The target is a STAS domain-containing protein from Salipiger, and the sequence used here may be just one domain of it.

Target sequence: MTDVHFHALEPARNRNGEDALVPFLLGARHLPVTISARDVGRLDSHRLQILLVAQKQWASEGIAFQLTDANDTFRAGLERLGLAPDHFDKDPLQ

The site is mostly helical, taking in the target's Val22 to Gly27 and His46 to Ser60, with Arg13 and Arg29 on loops. The binder is a nanobody, numbered sequentially along its chain. All structures and effects described here are predicted, and none comes from a binding measurement.

Starting nanobody: QVQLQESGGGLVQAGGSLRLSCAASGSLSSDVFIGWYRQAPGKQREFVAISLVILTTYAGSVKGRFTISRDNAKNTVYLQMNSLEPEDTAVYYCNVSTKKDAYWGQGTQVTVSA

Computed backbone of the complex, before any changes:
Amino acid sequence: MTDVHFHALEPARNRNGEDALVPFLLGARHLPVTISARDVGRLDSHRLQILLVAQKQWASEGIAFQLTDANDTFRAGLERLGLAPDHFDKDPLQ
Amino acid sequence: QVQLQESGGGLVQAGGSLRLSCAASGSLSSDVFIGWYRQAPGKQREFVAISLVILTTYAGSVKGRFTISRDNAKNTVYLQMNSLEPEDTAVYYCNVSTKKDAYWGQGTQVTVSA
Repeated sequence: MTDVHFHALEPARNRNGEDALVPFLLGARHLPVTISARDVGRLDSHRLQILLVAQKQWASEGIAFQLTDANDTFRAGLERLGLAPDHFDKDPLQ
Repeated sequence: QVQLQESGGGLVQAGGSLRLSCAASGSLSSDVFIGWYRQAPGKQREFVAISLVILTTYAGSVKGRFTISRDNAKNTVYLQMNSLEPEDTAVYYCNVSTKKDAYWGQGTQVTVSA
């Protein structure tokens, strides 16, 4: 059985604004998810806000939302956009 | 294929309010991201607000003053803007992101005078 609840963030959003993160999240609604930030090369404001609102939505449904493998670029992106670098290290359900 | 049309922009004095509307030309699924962005002259487009279902996040500069909402019966997304400041002057764009594609409106100008 394939675990359909995992998504690795792409290094950056493409020029047309396409982002595999959105289809993944919308397809995994009501399921626990794990998102890897290992490969992030640039964290833009749009992707950050998608992650933030999704984290809130999953938490409101009592469903796990986990971000793993946050690299230094991802954490610096959080700080640049006004968040603690460890914002996603804790699942809000904990 | 979804087309988005913003309206409700205009000139308002500081401290005033405006409500922006974004009408969609097709039926919108309930499971989409909806949002507002803005672009001031000479600056890059910046995030204002985004929602999934009923949960929302806002840019820090607008939190507490702006509220995103939608009326599913009218296929319309709203941005209520209160306590407007001159720094809120920009072209405001609505955005809908679905499993298939992202859609943007043409923008509506908001001008806040001192």

Each design is made from, and compared with, the best so far, called the template. Substitutions are always in the binder. Both chains start with an Ile50 and a Val53, so watch which is meant.

Carrying Val53Ala/Ala102Glu, the nanobody is probably a stronger binder than the starting template. In CDR2, Ala53 still touches the target's Gln57, as valine did. In CDR3, Ala102 had no steady partner, whereas Glu102 forms a salt bridge with the target's Arg13. Binder Leu55 also gains a backbone hydrogen bond to Gln57, while binder Asp101 is no longer close to the like-charged target Glu18. The salt bridge is a plausible cause, but neither substitution is tested alone. Both enter the template.

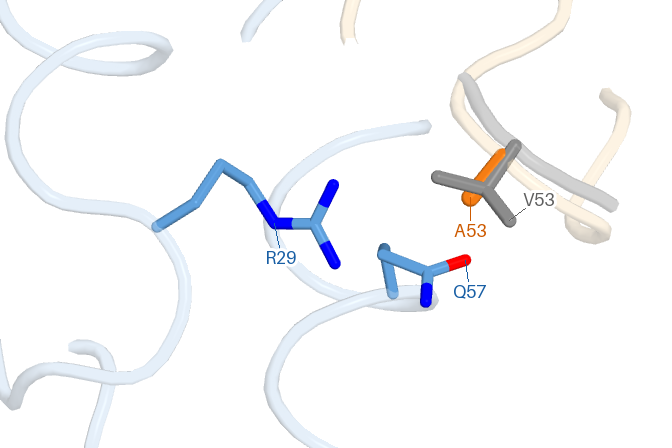
Val53Ala with target Arg29 and Gln57, showing the old side chain in gray, the new one in orange and target residues in blue. Each close-up shows one of several predicted models, with close polar atoms joined by dashes; the text goes by what most predictions agree on, which may be fewer bonds.

With Ile50Thr, the binder is predicted to be severely impaired relative to the template. This CDR2 isoleucine rests against the target's Gln49, Ile50 and Val53, and the variant cannot be placed reliably on the target. A shorter, more polar side chain presumably covers this largely hydrophobic patch poorly.

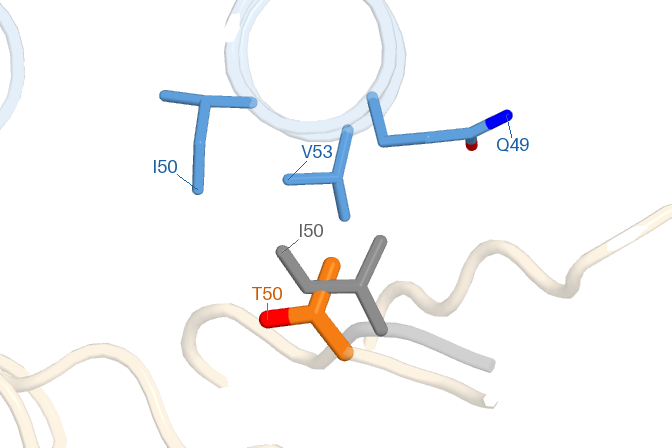
Ile50Thr with target Gln49, Ile50 and Val53.

When Phe33Leu/Ile50Phe is modeled, the complex is greatly destabilized. No dependable binding arrangement emerges. In the template, CDR1's Phe33 spans the target's Val22, Leu25, Leu26, Ile50 and Val53, sharing the last two with binder Ile50. Both replacements are hydrophobic, so shape may be the problem, though this pair cannot tell us at which position.

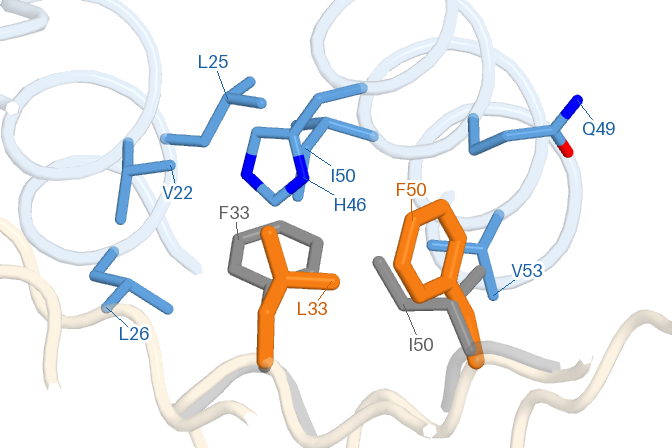
Phe33Leu/Ile50Phe laid onto the earlier design's pose, with target Val22, Leu25, Leu26, His46, Gln49, Ile50 and Val53.

With Ser97Met, predicted affinity rises. The CDR3 serine reached only the target's Val22, whereas methionine also reaches its His46 and Ile50, and the binder's framework Tyr37 settles against His46. A long, flexible, nonpolar side chain seems to fill space that serine left open. Met97 joins the template.

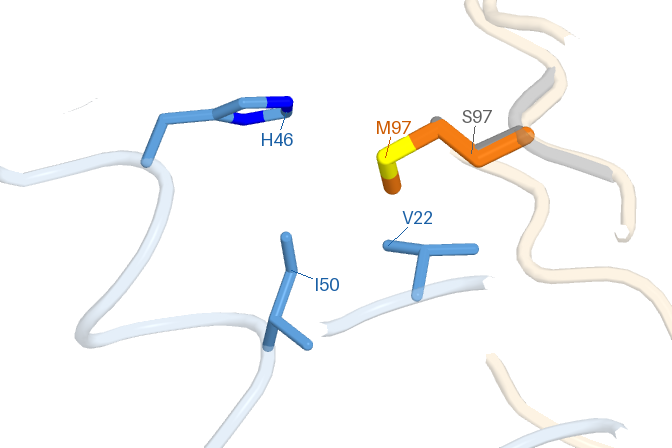
Ser97Met with target Val22, His46 and Ile50.

For Leu55Phe/Met97Arg, predicted binding worsens sharply. In CDR2, Phe55 keeps leucine's contacts with the target's Lys56, Gln57 and Ser60 but loses the backbone hydrogen bond to Gln57. Arg97 gives up the target's His46 and Ile50 and brings a positive charge near its Arg13. Either the repulsion or the disturbed CDR2 could be costly.

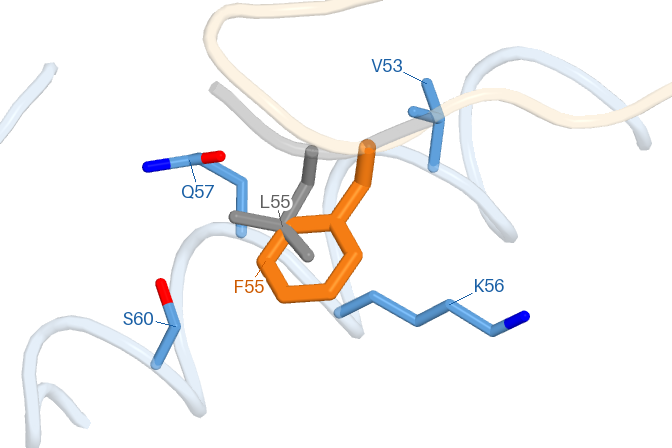
Leu55Phe with target Val53, Lys56, Gln57 and Ser60.

Carrying Lys99Arg, the nanobody probably binds about as well as the template. Either CDR3 side chain lies against the target's Leu26, so one long, positively charged residue appears to stand in for the other. The template keeps lysine.

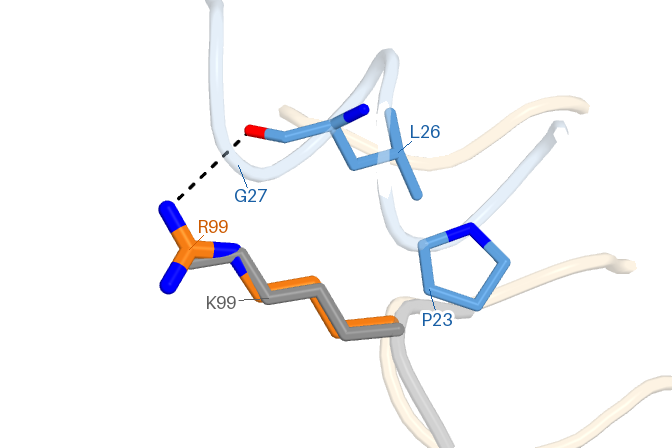
Lys99Arg with target Pro23, Leu26 and Gly27.

With Leu52Tyr/Thr98Val, the binder is heavily impaired in the prediction. Its position on the target becomes uncertain. CDR2's Leu52 had fitted against the target's Val53, Ala54 and Gln57, while CDR3's Thr98 only grazed Val22 and Leu26. The bulky tyrosine is the more natural suspect, but it is not tested separately.

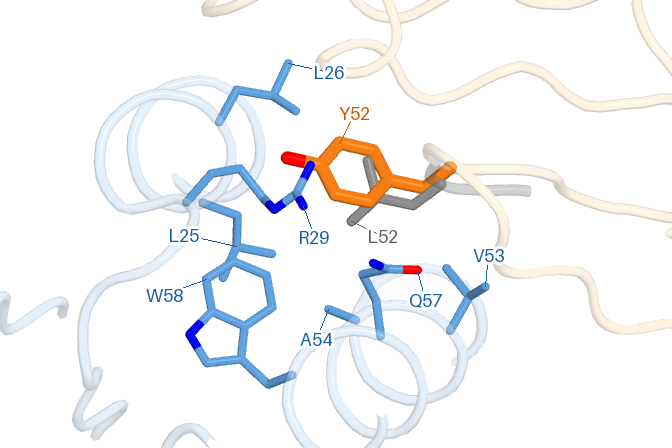
Leu52Tyr laid onto the earlier design's pose, with target Leu25, Leu26, Arg29, Val53, Ala54, Gln57 and Trp58.

When Leu55Tyr is modeled, the complex is destabilized. Tyrosine still touches the target's Lys56 and Gln57, but loses Ser60 and the backbone hydrogen bond to Gln57. The backbone bond from binder Thr56 to target Lys56 also goes. Phe55 came with the same backbone losses, suggesting that a ring here shifts the loop away from its partners.

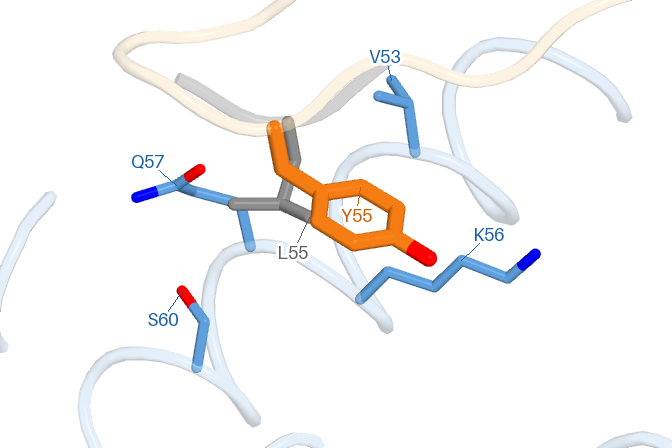
Leu55Tyr with target Val53, Lys56, Gln57 and Ser60.

With Phe33Tyr/Asn95Ser, computed affinity falls steeply. Tyr33 gains a hydrogen bond to the backbone of the target's Ile50 but loses contact with its Leu25. At the base of CDR3, Ser95 gives up asparagine's light touch on target His46, and binder Tyr37 no longer lies against that histidine. Whichever substitution is responsible, an added hydrogen bond does not guarantee a better interface.

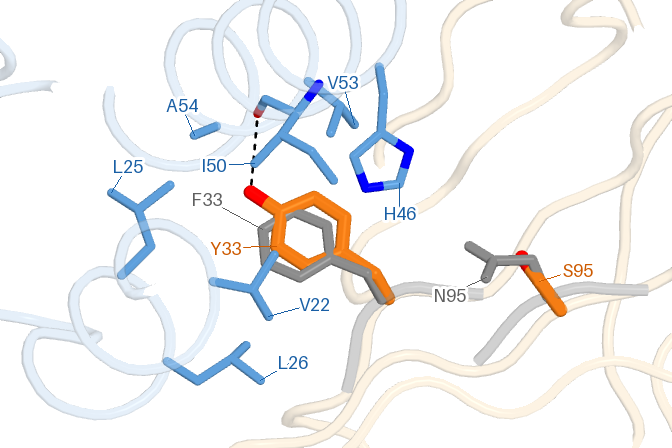
Phe33Tyr/Asn95Ser with target Val22, Leu25, Leu26, His46, Ile50, Val53 and Ala54.

For Leu52His, predicted binding becomes much worse. Histidine keeps the target's Val53 but trades Ala54 and Gln57 for Leu26 and Arg29, and binder Ile54 loses its backbone hydrogen bond to Gln57. The polar ring apparently cannot occupy leucine's place, and CDR2 loosens around it.

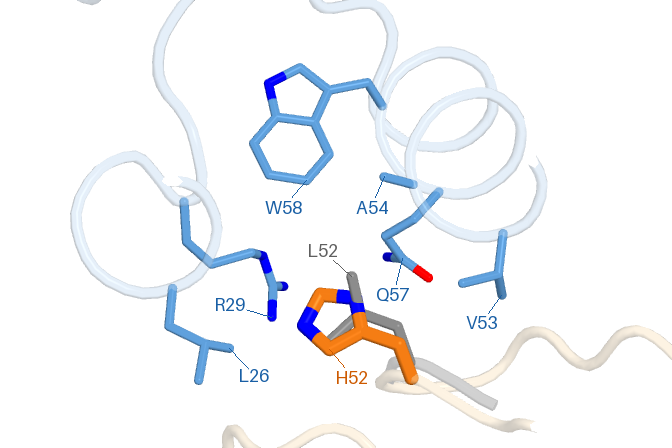
Leu52His with target Leu26, Arg29, Val53, Ala54, Gln57 and Trp58.

Carrying Met97Ile/Lys99Arg, the nanobody is probably a far weaker binder than the template. Arg99 adds a hydrogen bond to the backbone of the target's Leu26, but Ile97 reaches only Val22, leaving the target's His46 and Ile50. Since Lys99Arg alone was neutral, isoleucine is the likely cause. It is hydrophobic, but branches early and lacks methionine's reach.

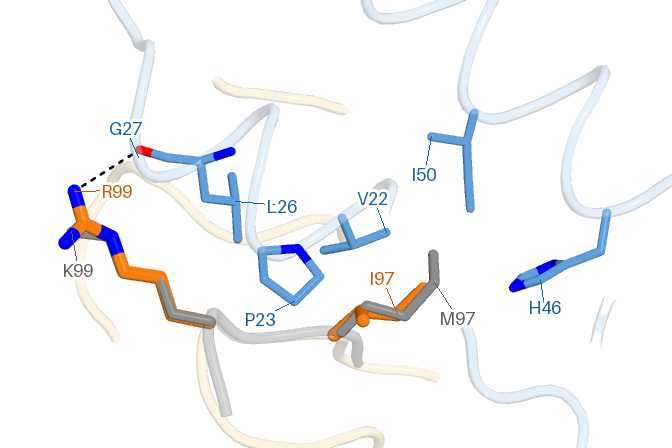
Met97Ile/Lys99Arg with target Val22, Pro23, Leu26, Gly27, His46 and Ile50.

With Ala53Ser/Leu55Pro, the binder is expected to be greatly impaired. Ser53 makes a backbone hydrogen bond to the target's Gln57, but Pro55 loses leucine's bond to that residue and its contact with Ser60. Binder Thr56 loses its bond to target Lys56 too. Proline lacks an amide hydrogen and restricts the backbone, which could explain the damage, though serine may contribute.

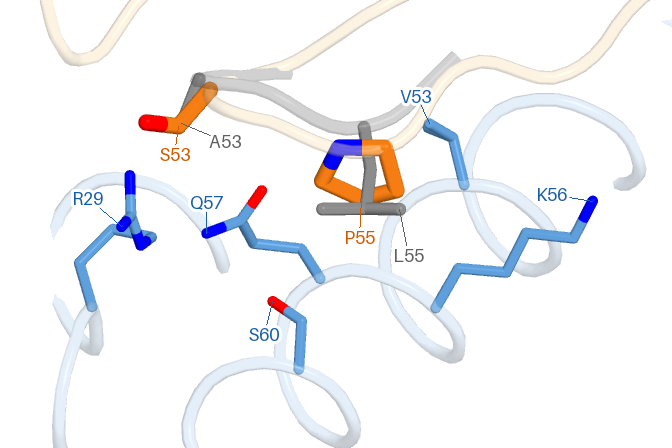
Ala53Ser/Leu55Pro with target Arg29, Val53, Lys56, Gln57 and Ser60.

When Leu52Phe is modeled, the complex loses stability. Phenylalanine keeps the target's Val53 and Gln57 and adds Leu26, Arg29 and Trp58, but it leaves Ala54, and binder Leu55 slips off target Ser60. Touching more residues is not the same as fitting better. The penalty is smaller than with histidine, perhaps because this ring is nonpolar.

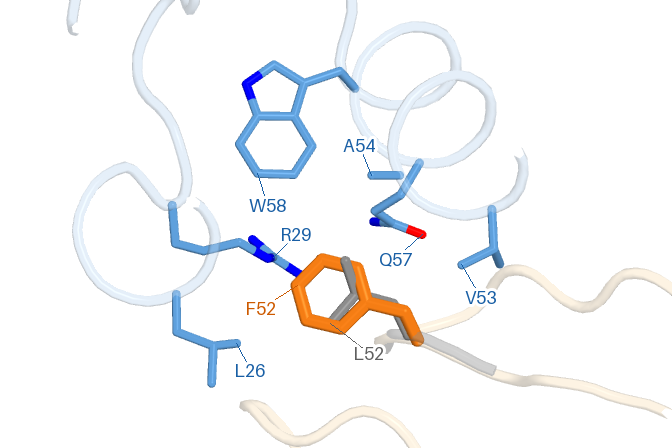
Leu52Phe with target Leu26, Arg29, Val53, Ala54, Gln57 and Trp58.

With Leu52Gly/Thr98Ala, predicted affinity drops a long way. The model finds no trustworthy placement for the binder. Glycine removes the side chain that met the target's Val53, Ala54 and Gln57 and makes the loop more flexible. That probably matters more than trimming the peripheral Thr98, although the two effects are not separated.

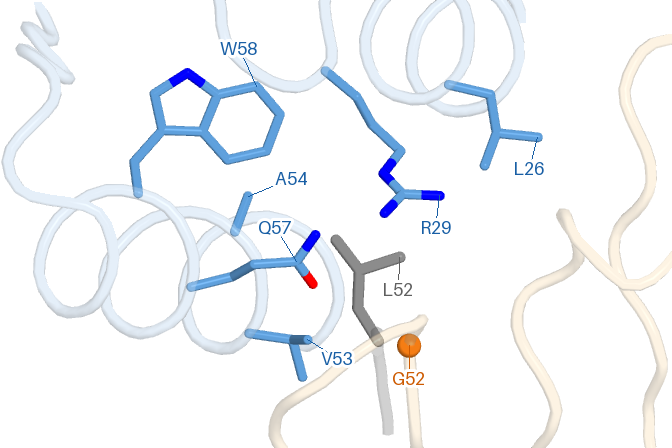
Leu52Gly with target Leu26, Arg29, Val53, Ala54, Gln57 and Trp58.

For Phe33Tyr/Ile50Arg, computed binding deteriorates badly. Again there is no reliable complex to inspect. The original side chains both cover the target's Ile50 and Val53, and bringing a hydroxyl and a charge onto that nonpolar surface is likely to be expensive.

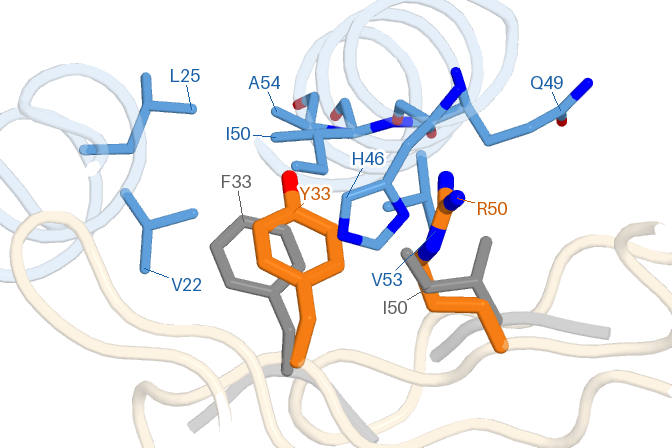
Phe33Tyr/Ile50Arg laid onto the earlier design's pose, with target Val22, Leu25, His46, Gln49, Ile50, Val53 and Ala54.

Carrying Asp31Glu/Val32Pro, the nanobody probably binds much as the template does. In CDR1, Glu31 preserves the salt bridge to the target's Arg29, and Pro32 brushes Leu26 as valine did. Binder Thr56 loses its backbone bond to target Lys56, so that loss need not be damaging in itself. The template is unchanged.

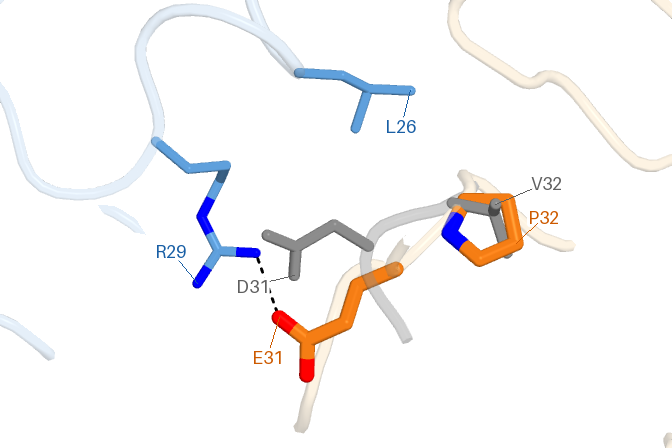
Asp31Glu/Val32Pro with target Leu26 and Arg29.

With Ser30Asn/Leu55Ala, the binder is predicted to improve on the template. CDR1's Ser30 had no steady contact, whereas Asn30 makes a backbone hydrogen bond to the target's Arg29. Ala55 gives up the target's Ser60 but still touches Lys56 and Gln57, and keeps the backbone bond to Gln57 that the aromatics and proline lost. A large side chain seems unnecessary here, though the gain cannot be assigned to either substitution. Both are carried forward.

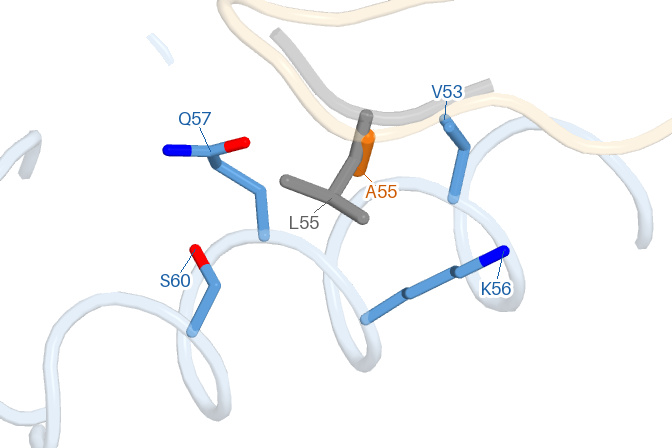
Leu55Ala with target Val53, Lys56, Gln57 and Ser60.

When Ile50Ser is modeled, the complex is weakened. Serine only skims the target's Gln49 and Val53 and misses its Ile50, while binder Tyr37 no longer rests against target His46. As with threonine, a small polar residue seems to leave the patch poorly covered. The penalty is milder, but the templates differ, so the two are not directly comparable.

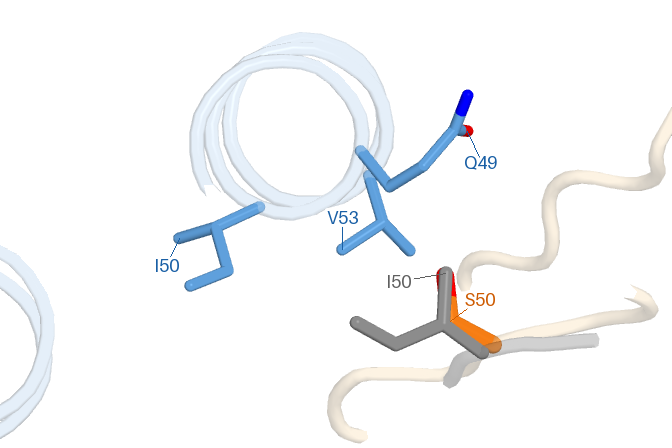
Ile50Ser with target Gln49, Ile50 and Val53.

With Ile50Phe, predicted affinity stays about where it was. Phenylalanine retains the target's Gln49, Ile50 and Val53 and adds His46, so this position appears to accept a larger hydrophobic group. That points to Phe33Leu, or the combination, as the trouble in the earlier pair, although the template has since changed. Isoleucine stays.

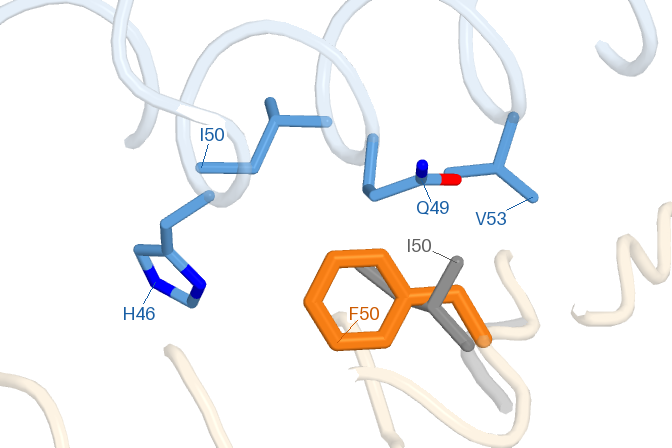
Ile50Phe with target His46, Gln49, Ile50 and Val53.

The best design overall carries Ser30Asn/Val53Ala/Leu55Ala/Ser97Met/Ala102Glu. It is predicted to bind far better than the starting nanobody, and its interface is modeled with confidence.

Final sequence: QVQLQESGGGLVQAGGSLRLSCAASGSLSNDVFIGWYRQAPGKQREFVAISLAIATTYAGSVKGRFTISRDNAKNTVYLQMNSLEPEDTAVYYCNVMTKKDEYWGQGTQVTVSA

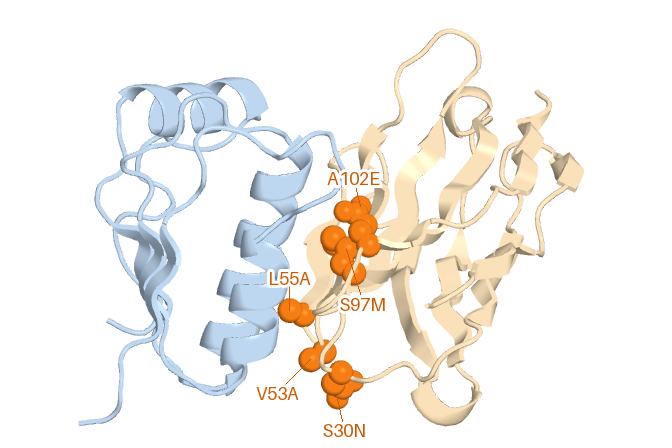
The whole final complex, with the target in pale blue, the binder in pale orange and side chains that differ from the start as orange spheres.

For this target, the predictions favor close nonpolar coverage of its Val22, Leu25, Leu26, Ile50 and Val53. On the binder, that means phenylalanine at 33, isoleucine or phenylalanine at 50, and methionine at 97, long enough to reach the target's His46 and Ile50. Leucine is preferred at binder position 52, where rings fare worse. The neighboring CDR2 backbone hydrogen-bonds to the target's Lys56 and Gln57, and alanines at binder positions 53 and 55 are compatible with this.

Around that core, the favored designs have an acidic residue at 31 facing the target's Arg29, Asn30 bonding to the same arginine, and Glu102 facing its Arg13. Lysine or arginine serves at binder position 99. The predictions argue against small polar residues at binder position 50 and, with less certainty where substitutions came in pairs, against replacing Phe33, removing the side chain at 52, putting aromatics or proline at 55, or placing a positive charge at 50 or 97.